Scientist: The starting design is a 71-residue minibinder against bacterial 2-C-methyl-D-erythritol 2,4-cyclodiphosphate synthase.

Target: MIRVGIGYDLHRLKKNCRLIIGGIEINSEFGAYSHSDGDCLLHALVDAMLGAAGLGDIGEYFPDTDERFRNVGSSFFVTKTLDLINKNGFKIINMDATILLERPKLVNYKQIIKKNIANLLNISEHLVNIKAKTNEKIGEIGESLAIASYVVVLLEG

Starting binder: HLELTIDDYLEIMAYRVTVAERIAASDPELYEEYVRLAAFAARGAMEPESELTGAQRRRIRALKRRLRALQ

Predicted structure:
């Protein structure tokens, strides 16, 4: 049976914070400030995987209020979630992602992000797609106050 | 619910120690938070056990050494 999940996450951007997207550090004046490493792409990926499996959302498994997960690398959440969906009899077919970020341009990072995510999920690179868009200078994303990500995941099982 | 294994706690500790080593003097408040949280992960790794494996014991010893060097 084929199942679909969608994930969404948004983080505030602040000066002198690290910008980590898909497990890759991006050279940037602004980065995500959060209780974790601020990787909204990996958080949205976890959310999509759980949704496709019918297992709830990221906050049910990795709540912000749990000291065990404060300032934990988001790759840990991905690998833990992958183990969970595999144990429930699911396999990842593919994923597609859109990163909403006004600055910097991500064109030189998309390939290494794609490779890193494929490695974390133990799937072929061609099953991972990464899109980057600005918000046309509109709103919090367009003013470089926030970064957001949408992820869609397809599972079979 | 989702239970963490000893190896999960050690992975979390390793990440937090690594980030603290990278931050060093550049952000004193964030540095202190990562140091505190690395110590918290170390306690989690030891709490559920009656015995750690030899490999787990060696890894936590190495991570604790790195953590002490930060303090």

How does it sit?

Colleague: All structures and outcomes here are computed, not measured. The binder lays a loop and two helices mainly against the target's E67 to G73 loop and helical residues F76 and K80. Binder L2, L4 and I12 cover target phenylalanines, with polar contacts alongside.

Scientist: In the binder's first helix, R16 hydrogen-bonds to the backbone of target R68 and R70. How would you describe the impact of R16G on binding?

Colleague: Strongly negative, most likely. No reliable binding arrangement is predicted. Glycine removes the side chain and may also loosen the helix.

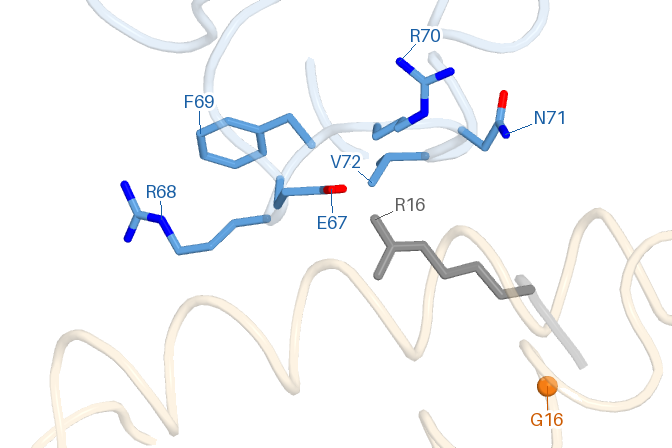
R16G overlaid on the earlier pose near target E67 to V72, with the old side chain gray, the new orange and target residues blue. The close-ups each come from a single predicted structure, whose polar contacts are dashed; the text goes by what most predictions agree on, which may be fewer bonds.

Scientist: Binder loop residue L4 rests against target R68, F69 and F76. Does L4N make the binder less sticky?

Colleague: Yes, far less sticky in the prediction, with no clear placement. Polar asparagine probably suits this aromatic patch poorly.

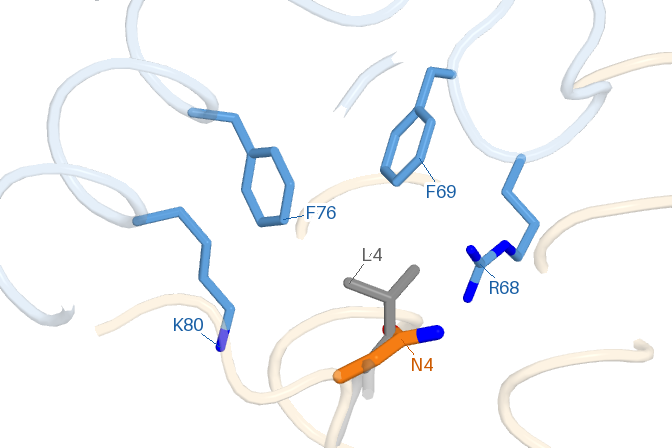
L4N overlaid on the earlier pose, with target R68, F69, F76 and K80.

Scientist: Binder E11 touches target F76, while second-helix Y34 touches target N71 and R36 lies near target R70. Does E11G/Y34N/R36H gain or lose affinity?

Colleague: It loses much of its predicted affinity, and its position becomes uncertain. Lost packing could be responsible, but no single swap can be blamed.

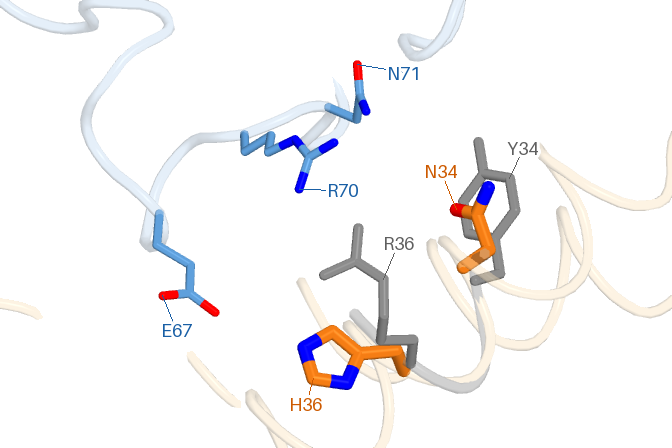
R36H and Y34N, with target E67, R70 and N71.

Scientist: First-helix R22 sits near another positive charge, target R18. True or false: R22E would outperform the starting design.

Colleague: False, it is expected to underperform badly, without a dependable fit. Opposite charges ought to attract, so the contacts don't explain this.

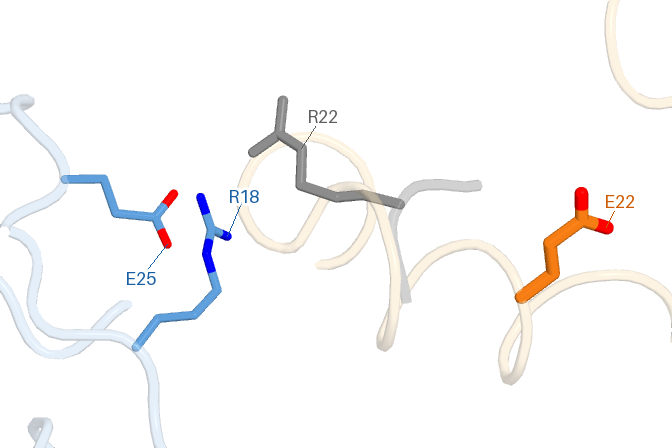
R22E overlaid on the earlier pose, with target R18 and E25.

Scientist: Back at binder R16 and its bonds to the target backbone, tell me if R16Q compromises binding.

Colleague: No, predicted binding is about the same, though the swap isn't kept. Glutamine only grazes target R70, N71 and V72, and binder L4 leaves target F76. Arginine's bonds thus seem dispensable, and glycine's trouble may be its flexibility or missing bulk.

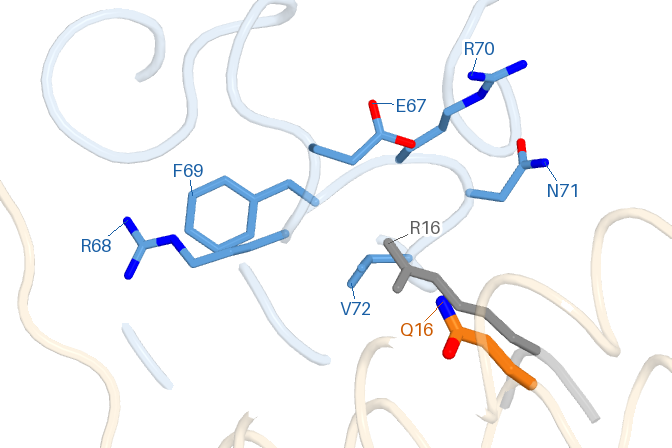
R16Q, with target E67 to V72.

Scientist: First-helix V19 just brushes target R18. What impact would V19A have?

Colleague: A very negative one is predicted, with no convincing docking. So light a contact doesn't account for that.

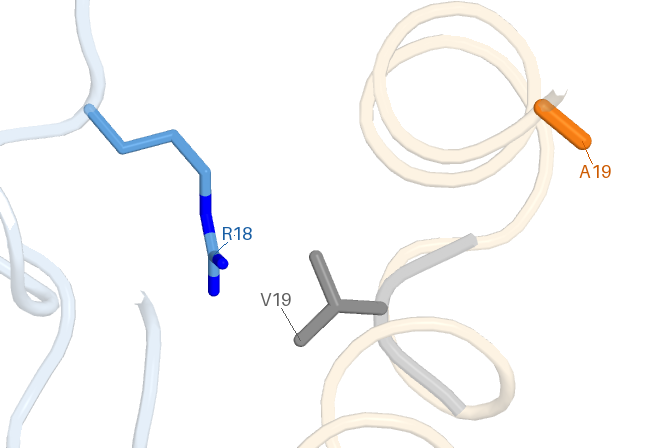
V19A overlaid on the earlier pose, with target R18.

Scientist: Binder loop residue L2 lies against target F62 and K80. Does L2I leave the binder less sticky?

Colleague: No, it is predicted to be much stickier, making it the best design so far. I2 nestles against target Y61, F62 and F69, and its backbone hydrogen-bonds to target R68. Binder Y15, R22 and L37 gain packing on target N71, R18 and E67 respectively, although the hydrogen bonds from binder R16 to target R68 and binder E33 to target N71 go. Isoleucine branches nearer the backbone, which may fit the aromatic cluster better.

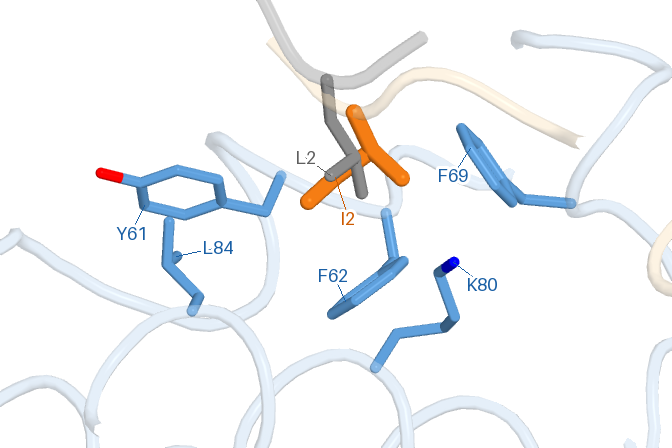
L2I, with target Y61, F62, F69, K80 and L84.

Scientist: With I2 carried forward, binder R16 bonds to the backbone of target E67 and R70, and binder E33 and R36 form salt bridges with target R70 and E67 respectively. Does R16G/E33R/R36K gain or lose affinity?

Colleague: It loses a great deal of computed affinity. Binder R33 hydrogen-bonds to target N71 and the H35 backbone, but G16 and K36 find no lasting partner. The new bonds probably can't replace both salt bridges and the R16 side chain.

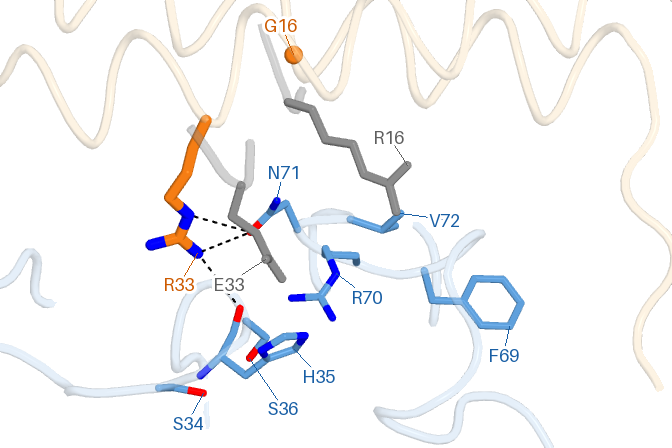
R16G and E33R, with target residues including H35, R70 and N71.

Scientist: Binder L4 covers the aromatic patch, first-helix D8 touches target F76 and pairs with K80, and second-helix L37 meets target E67, R70 and N71. True or false: L4N/D8Q/L37A would outperform the best design so far.

Colleague: False, it is predicted to fall far short, with no trustworthy placement. L4N was already damaging alone, and removing a charge and shortening a leucine may add to that.

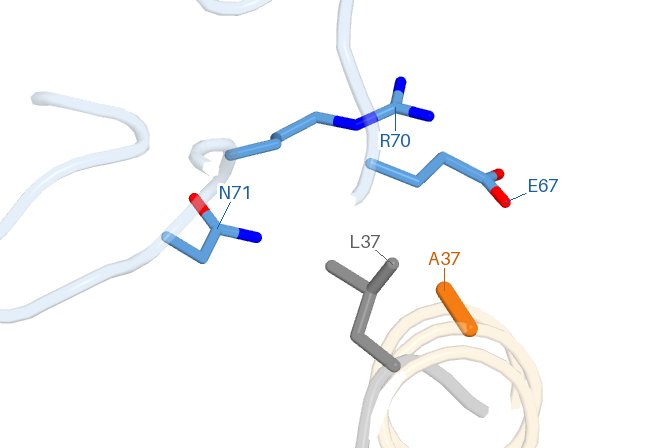
L37A overlaid on the earlier pose, with target E67, R70 and N71.

Scientist: Second-helix L30 has no persistent target contact. Does L30E compromise binding?

Colleague: Yes, modelled binding is weaker. E30 finds no partner either. Binder R22 stops packing against target R18, while binder R16 regains its bond to target R68. These indirect shifts leave the cause unclear.

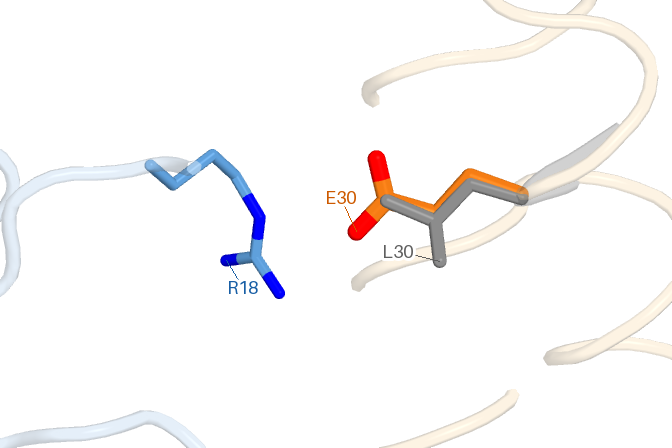
L30E, with the old binder overlaid on the new pose and target R18 drawn.

Scientist: First-helix I12 sits on target V72 and F76, binder R16 holds the target backbone, and binder R36 pairs with target E67. How would you describe the impact of I12Y/R16M/R36F?

Colleague: Sharply negative, most likely, and the predicted complex is uncertain. Tyrosine may crowd the site, while the other swaps remove polar bonds.

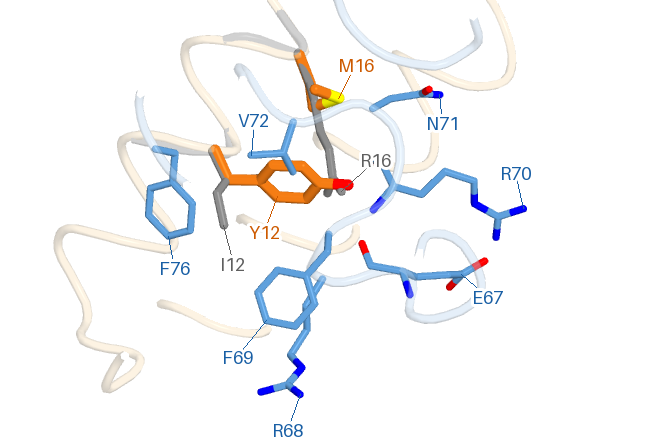
I12Y and R16M overlaid on the earlier pose, with target E67 to V72 and F76.

Scientist: Binder D8 and R36 pair with target K80 and E67, and binder I12 covers target V72 and F76. Is D8N/I12L/R36E less sticky?

Colleague: Yes, much less by prediction, with no settled fit. Neither salt bridge could survive, and binder E36 might repel target E67.

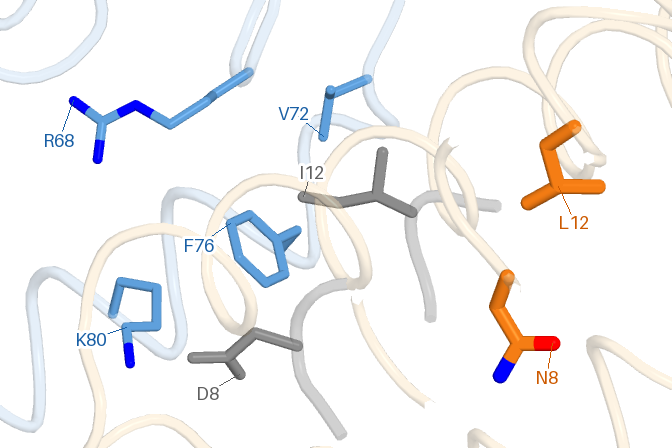
D8N and I12L overlaid on the earlier pose, with target R68, V72, F76 and K80.

Scientist: The binder's terminal H1 skims target Y61, its I12 sits as before, and its second-helix F40 leans on target E67 and R68. Does H1Q/I12L/F40M gain or lose affinity?

Colleague: It is expected to lose heavily, and can't be placed reliably. Shape may matter at binder positions 12 and 40, since both remain hydrophobic, but this trial isolates neither.

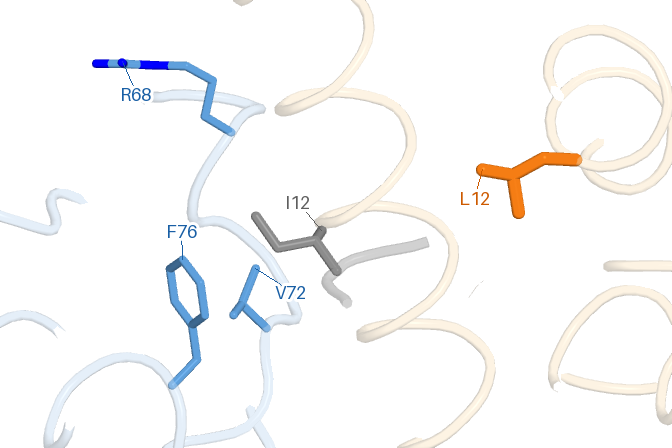
I12L overlaid on the earlier pose, with target R68, V72 and F76.

Scientist: Binder V19, L30 and neighboring Y31 currently lack steady target contacts. True or false: V19E/L30E/Y31F would outperform the best design so far.

Colleague: True, it is predicted to bind better, so all three swaps join I2. Binder E19 forms a salt bridge with target R18, binder E30 hydrogen-bonds to target N71, and F31 makes no stable contact. The polar links plausibly help, though L30E alone hurt, so the credit belongs to the combination.

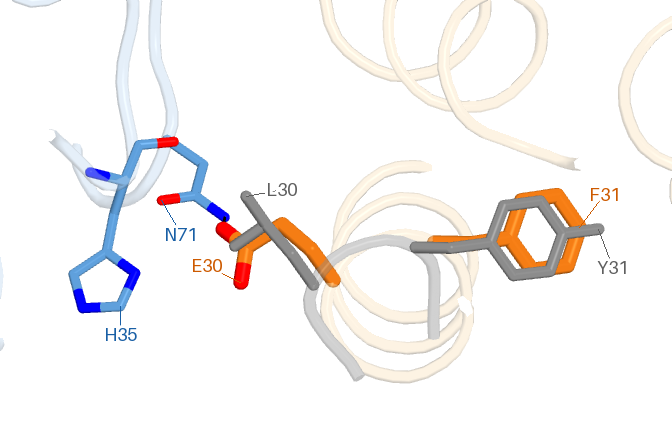
L30E and Y31F, with target H35 and N71.

Scientist: In that design, binder R16 bonds to the target backbone, E19 pairs with target R18, and Y34 rests on target N71. Tell me if R16L/E19N/Y34S compromises binding.

Colleague: Yes, severely in the prediction. Binder L16 meets target N71, but binder Y15 leaves it, S34 hardly reaches it, and N19 only grazes target R18. Losing the salt bridge and tyrosine packing probably outweighs the new contact.

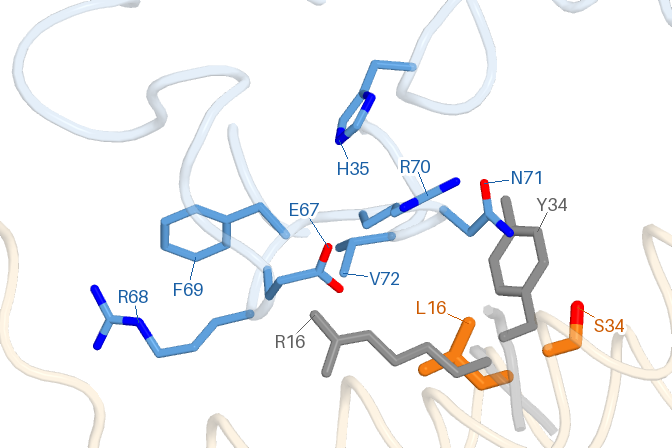
R16L and Y34S, with target H35 and E67 to V72.

Scientist: Binder L4 touches target R68, F69 and F76, first-helix Y15 covers target N71 to G73, and binder F40 meets target E67 and R68. What is the impact of L4I/Y15K/F40Y?

Colleague: Predicted binding drops steeply. Binder I4 and Y40 keep those partners, but K15 holds none. Binder I2 exchanges target R68 and F69 for K80 and L84, and binder E11 leaves target F76. Both the missing ring and the shifted loop may contribute.

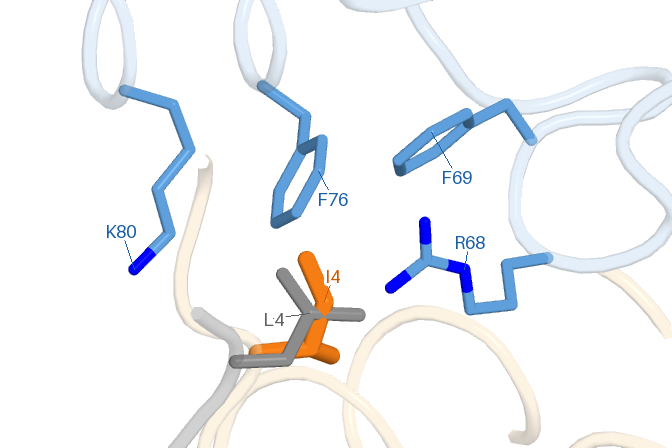
L4I, with target R68, F69, F76 and K80.

Scientist: Binder L4 has those same partners, E33 pairs with target R70, and L37 lies along target E67, R70 and N71. Is L4I/E33R/L37M less sticky?

Colleague: Yes, far less sticky as modelled. Binder I4 keeps only target F69, M37 makes glancing contact, and R33 faces the like charge of target R70. Binder I2 again loses target R68 and F69. Repulsion and looser packing are plausible causes.

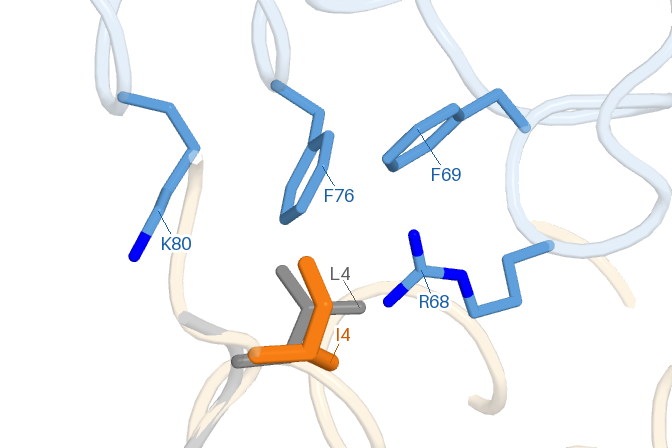
L4I in this variant, with target R68, F69, F76 and K80.

Scientist: Which design is best overall?

Colleague: The L2I/V19E/L30E/Y31F design, which has a confidently modelled interface and is predicted to bind far better than the start.

Final binder: HIELTIDDYLEIMAYRVTEAERIAASDPEEFEEYVRLAAFAARGAMEPESELTGAQRRRIRALKRRLRALQ

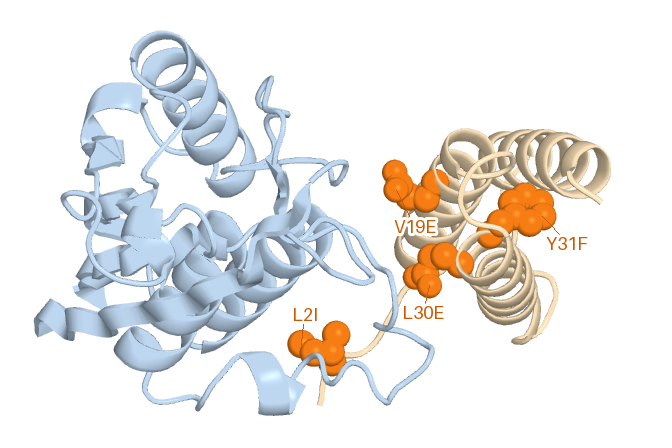
The final complex, with the target pale blue, the binder pale orange and side chains differing from the start as orange spheres.

Scientist: What does this target want from a binder?

Colleague: The predictions favor well-shaped hydrophobic side chains on target Y61, F62, F69 and F76. Single swaps support isoleucine at binder position 2 and leucine at 4. Combined swaps suggest keeping binder I12, along with Y15, Y34, L37 and F40 against the target loop.

Around that core, they favor complementary charges, with binder D8, E19, E33 and R36 facing target K80, R18, R70 and E67 respectively, though no pair is tested alone. Binder position 16 accepts arginine or, in the starting design, glutamine, and E30 is favored only alongside E19 and F31. The predictions argue against glycine at 16, asparagine at 4, alanine at 19 and glutamate at 22, however inviting that charge reversal looks.